# Mutating an antibody against a leucine-rich repeat surface

The antibody covered a broad patch of loops and short strands on an LRR 5 domain containing protein from Cucujiformia. Exposed aromatic rings lay near its middle, with acidic side chains to one side and polar and basic ones to the other. No binding was measured: every structure and outcome here is a computed prediction.

Target: MLLKLGAIQIHNGFQFSLNKLDLSGTENAPVAVQDVRRFRNLRVLSLSRLSQQILSVEDFLEFGTDLEELKITFGHLQIIKNNAFKHVHGLKKLQLSDNKINNIENNAFVDISHSLVSLKLFHAFSSSVQNFPTEAIKTLSNLEELDISNNEIKNMPDTSFHFLKKLKRLSIQDNIIEIVYKGTFQVIINFMLI

Starting antibody: VH: EVQLQQSGTVLARPGASVKMSCKASGYTFTRQTMHWVKQRPGQGLEWIGTIFPRYGEASYNQKFKGKAKLTAVTSASTAYMEVSSLTNEDSAVYYCTRANFKLKGAFDYWGQGTSVTVSS VL: DVLMTQTPLSLPVSLGDQASISCRSSQSLLLLDGTNYLEWYLQKPGQSPKLLIYKASNRFSGVPDRFSGSGSGTDFTLKISRVEAEDLGVYYCFQHSLYYTFGGGTKLEIK

Co-folded model of the target and the binder:
Amino acid sequence: MLLKLGAIQIHNGFQFSLNKLDLSGTENAPVAVQDVRRFRNLRVLSLSRLSQQILSVEDFLEFGTDLEELKITFGHLQIIKNNAFKHVHGLKKLQLSDNKINNIENNAFVDISHSLVSLKLFHAFSSSVQNFPTEAIKTLSNLEELDISNNEIKNMPDTSFHFLKKLKRLSIQDNIIEIVYKGTFQVIINFMLI
Amino acid sequence: EVQLQQSGTVLARPGASVKMSCKASGYTFTRQTMHWVKQRPGQGLEWIGTIFPRYGEASYNQKFKGKAKLTAVTSASTAYMEVSSLTNEDSAVYYCTRANFKLKGAFDYWGQGTSVTVSS
Amino acid sequence: DVLMTQTPLSLPVSLGDQASISCRSSQSLLLLDGTNYLEWYLQKPGQSPKLLIYKASNRFSGVPDRFSGSGSGTDFTLKISRVEAEDLGVYYCFQHSLYYTFGGGTKLEIK
């Protein structure tokens, strides 16, 4: 059963039966990732309007290992720290769209490198981020879908997709990319003409 | 030049719904979020919510959840807001405005406003 | 939630005077990227609001240099060095560092 409330009230036994949760923070009831740690059987978690600026390993302490889909949107995330997803290492789908991210540390995704098949970062970055986050992305060897559209990315090295051998869907439209190199032939590419 | 053209004045009865439009031109509609703002007569500005047109994802001020519904049609470069279960408190001018990513999300262009009057 | 308090509510001036409008937030607007997500808007009678200042201190394109914004954290100020007739109207601060909040407005009017 999917519960959609601005705040959570926990009832005995309910946290063991719930596998999907969709929450939104409000001015009167702010929500952080760690607030939902008691729902140990969640498979799908969607959080919007979080007040949180940093995503780190501590946020997922005591989460169950069944989490497959995580969506954090319309928030204020700025930094994704190394090993942030260590305790949710079975994650298959991650969306961090509509945030203010200015730094994804190089080892941010290392713990989900083999499990993650979909990464959506549309409208995810601060407008000051102009470089494709090659070091963080290159570890995602099983990635099948990457959406990094609607950012201000200008620079994409020719090695940007070299390590993404399973990539089937690529969305990079609505960026300011200046050069596309030959190495992108093995993926589907959408471009915005400048 | 960027323009946001809003639909015309609405006179409505209590309990009805109104759907107003905001047609964008002069920029790539799918690159920016669209925001909606309420202003009652003689009152200040109140933020209603935002929509990201490409994906149809919206986020609302809690006060307006269930009252306002934001949608967009990307092929027509048009955002819509529906206000339901109208009461006298919904009589206001409603603005659409574009958040510009290069200005860190500032509202650089505004529509002319849609006036809604709810009367018995 | 973040409350935005503007003072004064009304500011009567003579043309050519310096004007100063205050905006205070209940929480710091300074994020980890070093940015205060705070804007100033002017709404002239019968018109839509117009952007004056973004990021607390950056003038929007076409805004005269007699307008200046300053402040960080919780206290912000809009200054007009020499008020002209076209500057009259209601000034709003707006923050989106944490959710979205307009100040209550300050009406700039002739004495």

Numbering runs sequentially along each chain. Antibody residues carry a VH or VL label, and unlabelled residues belong to the target.

## VH R31G, F101P, K102R and K104L

This candidate ranked lower than the start. VH Gly31 traded a salt bridge with Glu152 for a backbone hydrogen bond to Asn150, while VH Pro101 lost contact with His123 and a bond to Ser127. VH Arg102 kept its bridge to Glu152, and VH Leu104 rested on Ser127. Lost polar contacts may explain the drop.

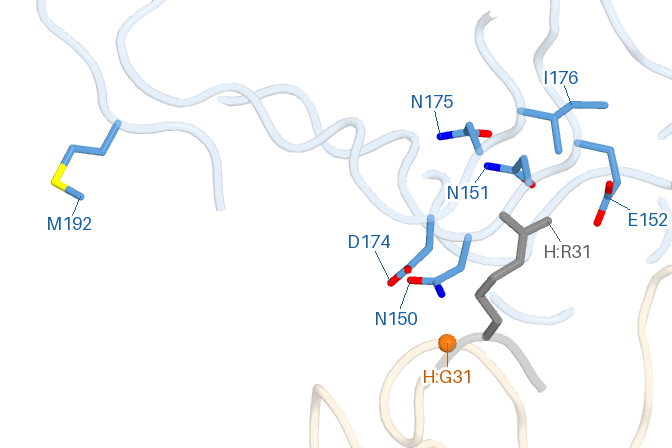
VH R31G near Asn150, Glu152 and Asp174, with old side chains gray, new ones orange and target residues blue in the close-ups. Throughout, dashed lines are the polar contacts of just the one model drawn; some don't hold up in repeat predictions, and the text doesn't count them.

## VH K104S

VH K104S left the ranking essentially unchanged and was set aside. The CDR-H3 lysine had hydrogen-bonded to Ser126, whereas serine only grazed Ser127, suggesting that this bond contributed little.

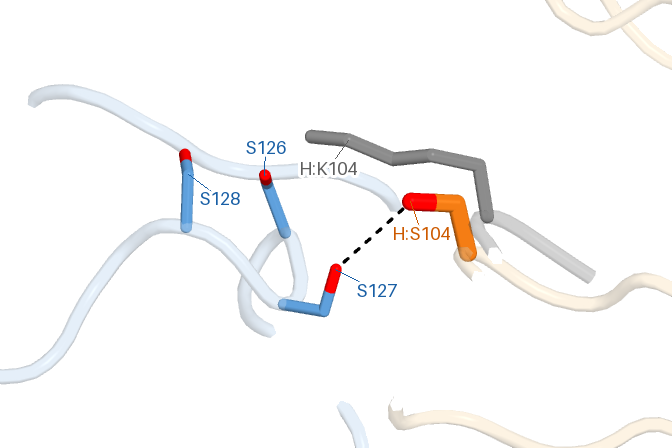
VH K104S beside Ser126, Ser127 and Ser128.

## VH F52L

VH F52L brought a predicted gain and became the best design so far. In CDR-H2, phenylalanine had lain against Phe122, His123 and Asn150. Leucine kept Phe122 and His123 and reached Phe74 and Asp98, although some VL contacts with Gln78 and Lys100 disappeared. A smaller, branched hydrophobe may fit better among these rings.

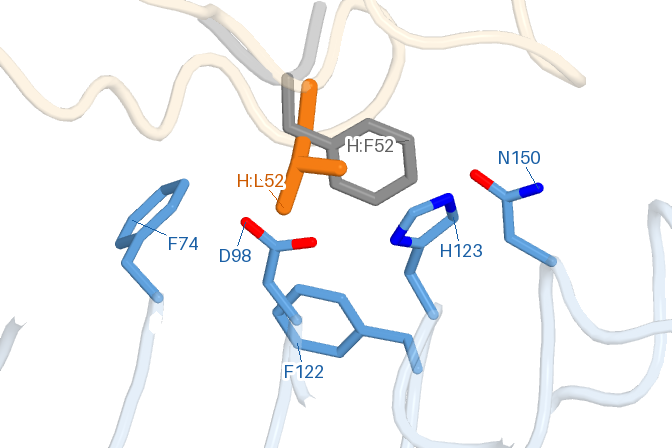
VH F52L among Phe74, Asp98, Phe122, His123 and Asn150.

## VH F101K and G105D

The modelled interaction got stronger with this CDR-H3 pair, and both were carried forward. Like the phenylalanine, VH Lys101 touched His123 and bonded through its backbone to Ser127, but it added hydrogen bonds to Asn150 and a salt bridge with Glu152. Position 105 made no steady contact before or after. Charge pairing is the likely explanation, though neither mutation was tested alone.

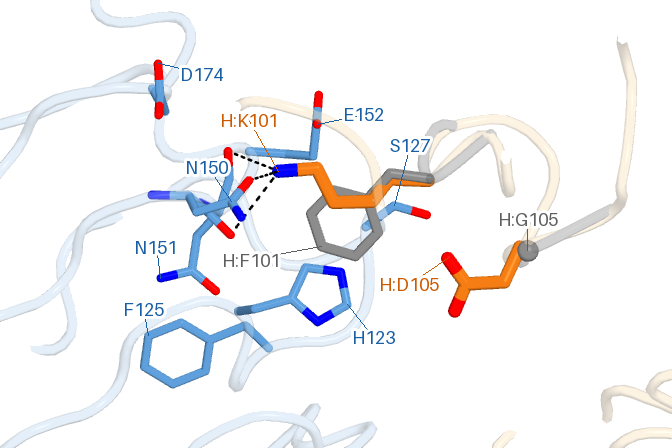
VH F101K and G105D with His123, Ser127, Asn150 and Glu152.

## VH T33I and VL L31F

A large predicted loss followed. VH Ile33 added Asp98 to threonine's contact with His123, and VL Phe31 spread from Gln53 and Lys100 onto His76 and Gln78. Meanwhile, VH Arg54 switched its salt bridge from Asp174 to Asp147. The extra bulk may have disturbed the neighbouring loops.

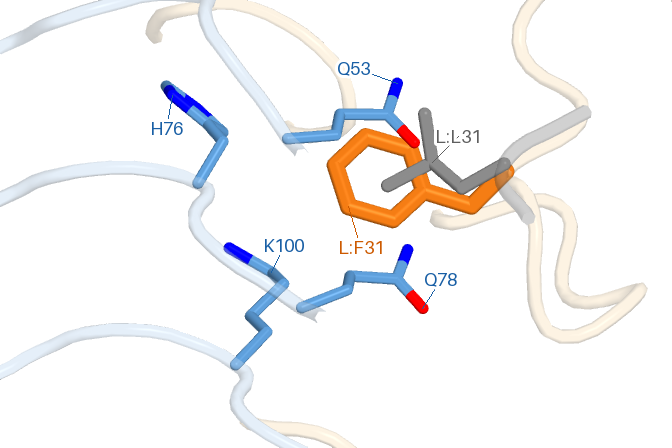
VL L31F beside Gln53, His76, Gln78 and Lys100.

## VH K101T and VL L98S

This candidate ranked far below the best design so far. VH Thr101 could hydrogen-bond to Glu152, but lost lysine's salt bridge and its bonds to Asn150. VL Ser98 only brushed Ser51, where leucine had packed, and VH Arg54 lost its bridge to Asp174. The result was consistent with the acidic patch favoring positive partners.

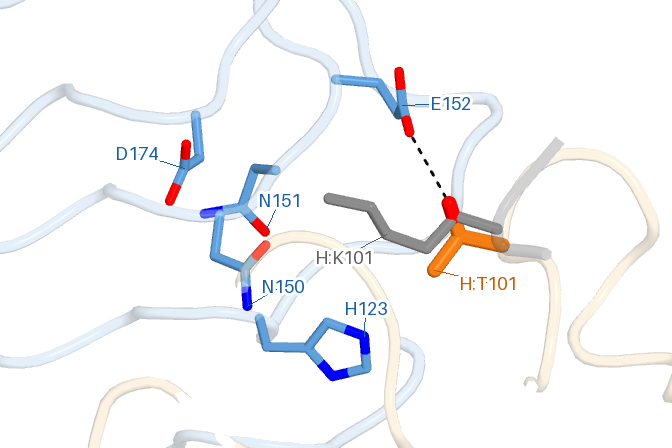
VH K101T near His123, Asn150 and Glu152.

## VH L52Y and D105R, VL L98T and Y99S

Together these made the modelled interaction much weaker. VH Tyr52 gained a hydrogen bond to Asn150 but left Asp98. VH Arg105 reached the target backbone, bringing its charge close to the equally positive Lys100. In CDR-L3, VL Thr98 loosened from Ser51, and VL Ser99 gave up tyrosine's packing on Thr26, Glu27 and Arg49. Repulsion and lost packing could both have contributed.

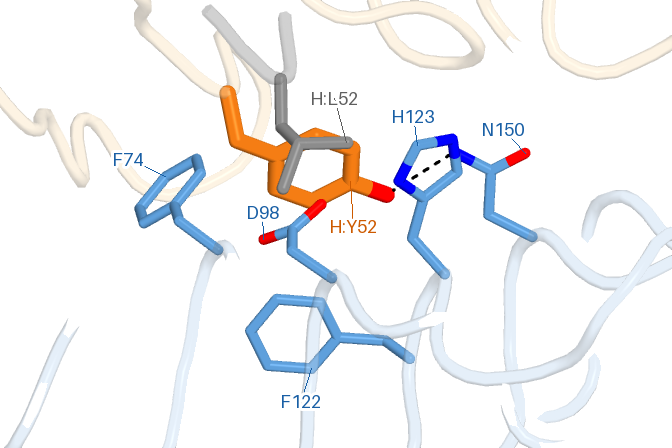
VH L52Y among Phe74, Phe122, His123 and Asn150.

## VL L31D and Y99F

The pair ranked much lower. VL Asp31 exchanged packing on Gln53 and Lys100 for a hydrogen bond to Gln78. Lacking a hydroxyl, VL Phe99 stayed on Arg49 but lost the bonds to the Thr26 and Arg49 backbone. Either change could have loosened the light chain's hold.

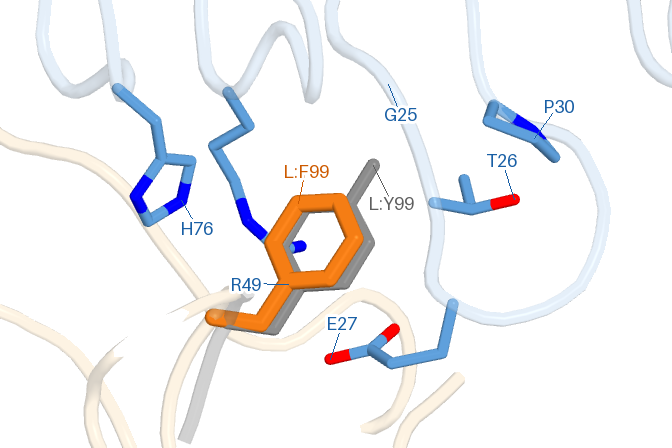
VL Y99F near Thr26, Glu27, Arg49 and His76.

## VH T33H

VH T33H produced a large predicted loss. The CDR-H1 histidine kept threonine's contact with His123 and added a hydrogen bond to Asp98. However, VH Leu52 came away from Phe74 and Asp98, and VH Lys101 lost a bond to Asn150. In this setting, the ring seemed to crowd its neighbours.

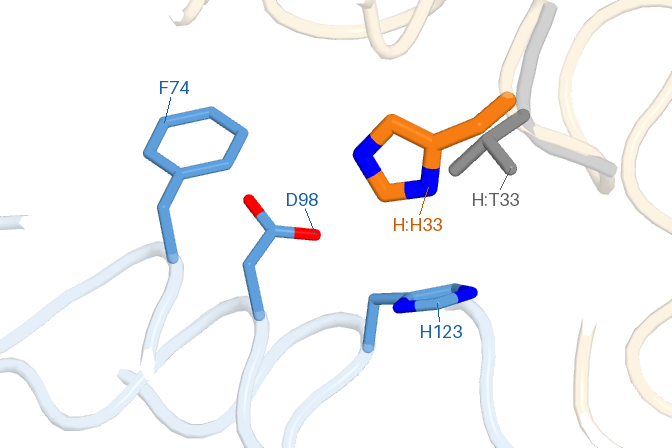
VH T33H with Phe74, Asp98 and His123.

## VH L52K and VL Y37R

This candidate fell far down the ranking. It could not be placed reliably on the target, so its contacts were unknown. It put a charge where VH Leu52 had sat among rings, and another where VL Tyr37 had packed on Lys100. Both were plausibly unfavorable.

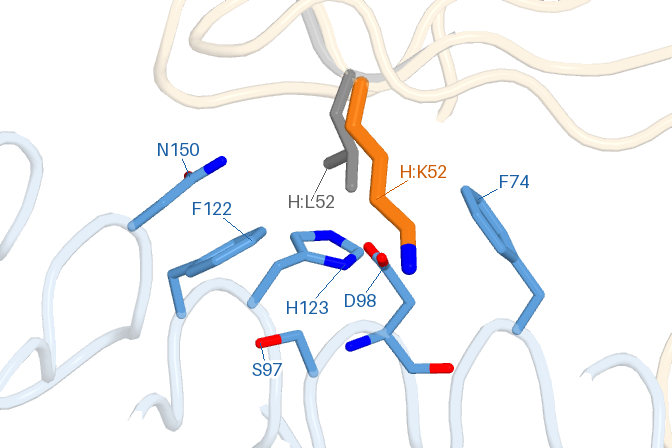
VH L52K laid onto the earlier design's pose, near Phe74, Asp98, Phe122 and His123.

## VL L32A

The predicted interaction held about steady, and the mutation was not kept. Leucine had covered Gln53 and Ile54. With alanine, both the packing and the backbone hydrogen bond moved to Gln78, suggesting that this part of CDR-L1 could settle in more than one way.

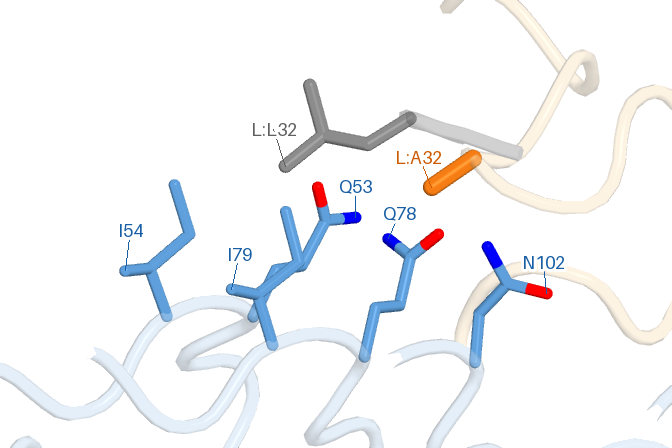
VL L32A near Gln53, Ile54 and Gln78.

## VH L52K and VL Y37L

These mutations gave a large predicted loss, again with no trustworthy pose. An uncharged VL Leu37 did not rescue the design, casting suspicion on VH Lys52 among the target's rings. Both lysine candidates also removed VL Tyr37, however, so the cause stayed unresolved.

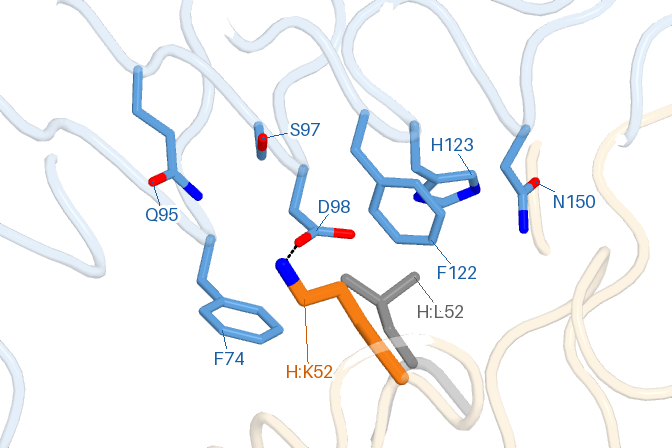
VH L52K near Phe74, Asp98, Phe122 and His123.

## VH R54L and VL Y37P

The modelled interaction weakened sharply. VH Leu54 lay against Phe122, abandoning arginine's packing on Gln173 and salt bridge with Asp174. VL Pro37 lost tyrosine's contact with Lys100, and VH Thr30 also let go of Asp174. Leaving that acid without these partners was probably costly.

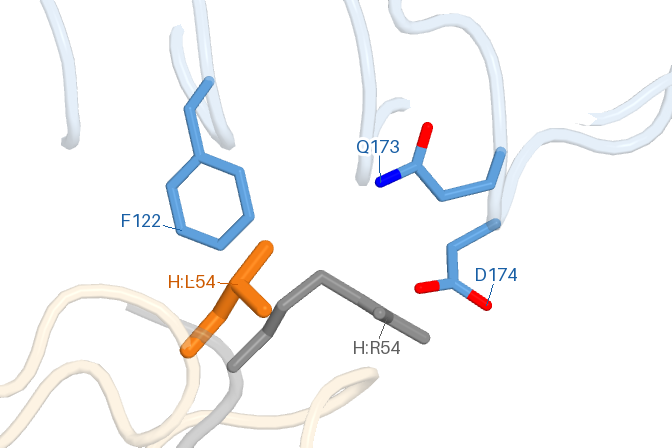
VH R54L with Phe122, Gln173 and Asp174.

## VL S97R

VL S97R ranked lower. Serine and arginine made the same backbone hydrogen bond to His76, and the longer side chain found no partner. The contacts did not explain the drop.

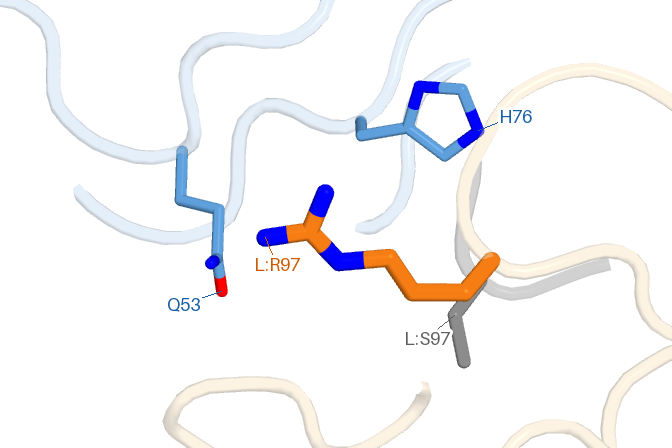
VL S97R beside Gln53 and His76.

## VH T33Y and VL L31Q

The predicted loss was large. VH Tyr33 extended beyond His123 to Phe74 and Asp98, while VL Gln31 left Gln53 and bonded to Gln78. The whole pose shifted, separating VH Thr30 from Asn150 and Asp174 and breaking the bridge from VH Arg31 to Glu152. Tyrosine may have been too large here.

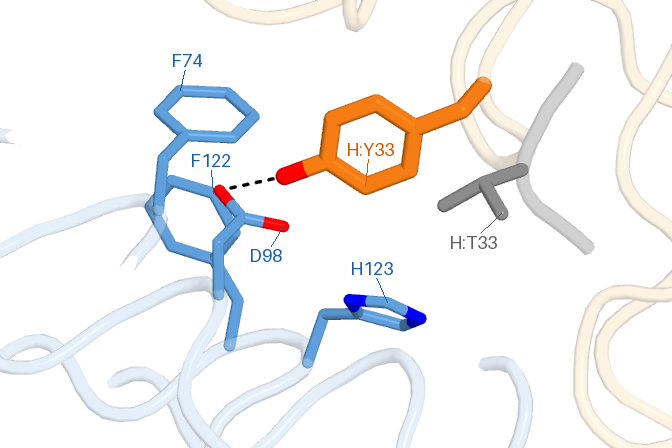
VH T33Y among Phe74, Asp98, Phe122 and His123.

## VH Q32H, T33H, A58P and K104S

This combination ranked higher and became the best design so far. VH His33 packed on Phe74 and His123 and hydrogen-bonded to Asp98, as VH Leu52 moved toward Asn150 and VH Arg31 gained bonds to Asn150 and Asn151. VH His32 and Ser104 only skimmed the target, and VH Pro58 lost alanine's faint contact with Phe74.

Alone, VH T33H had ranked far lower and VH K104S had been neutral in the starting design. The accompanying mutations may have helped the loops accommodate histidine, but no single one could be credited.

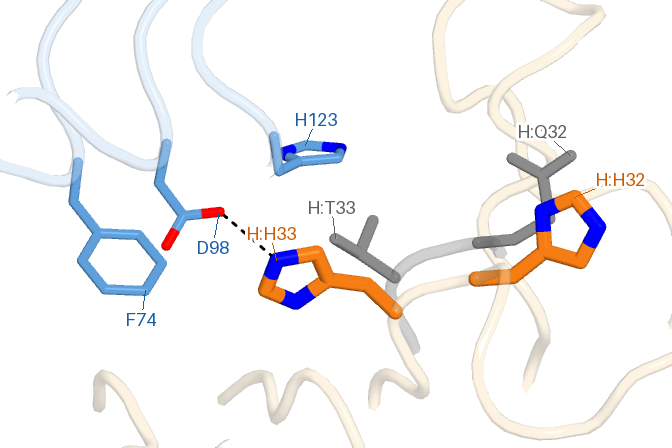
VH T33H and Q32H with Phe74, Asp98 and His123.

## What this target wants from a binder

That last candidate was the best overall, ranking far above the start with a confidently predicted interface. It carried VH Q32H, T33H, F52L, A58P, F101K, K104S and G105D, with VL unchanged.

Final antibody: VH: EVQLQQSGTVLARPGASVKMSCKASGYTFTRHHMHWVKQRPGQGLEWIGTILPRYGEPSYNQKFKGKAKLTAVTSASTAYMEVSSLTNEDSAVYYCTRANKKLSDAFDYWGQGTSVTVSS VL: DVLMTQTPLSLPVSLGDQASISCRSSQSLLLLDGTNYLEWYLQKPGQSPKLLIYKASNRFSGVPDRFSGSGSGTDFTLKISRVEAEDLGVYYCFQHSLYYTFGGGTKLEIK

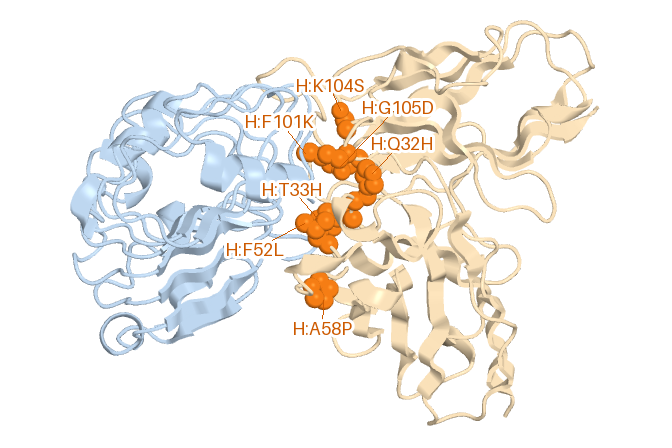
The final complex, with the target pale blue, the antibody pale orange and side chains that differ from the start as orange spheres.

The predictions favor a compact hydrophobe at VH 52, against the aromatic centre, where leucine gave the only gain traceable to one mutation. They favor positive side chains at VH 31, 54 and 101, facing Glu152 and Asp174. Histidine at VH 33 can pair with Asp98, but it helped only as part of a combination.

On the light chain, they favor keeping VL Leu31 near Gln53, VL Tyr37 on Lys100, and VL Leu98 and Tyr99 near His76 and Arg49, although these were only changed alongside other positions. VL 32 and VH 104 tolerated small side chains.

The predictions argue against lysine at VH 52, positive charge near Lys100, arginine at VL 97, and bulk at VH 33 that gains contacts by displacing its neighbours.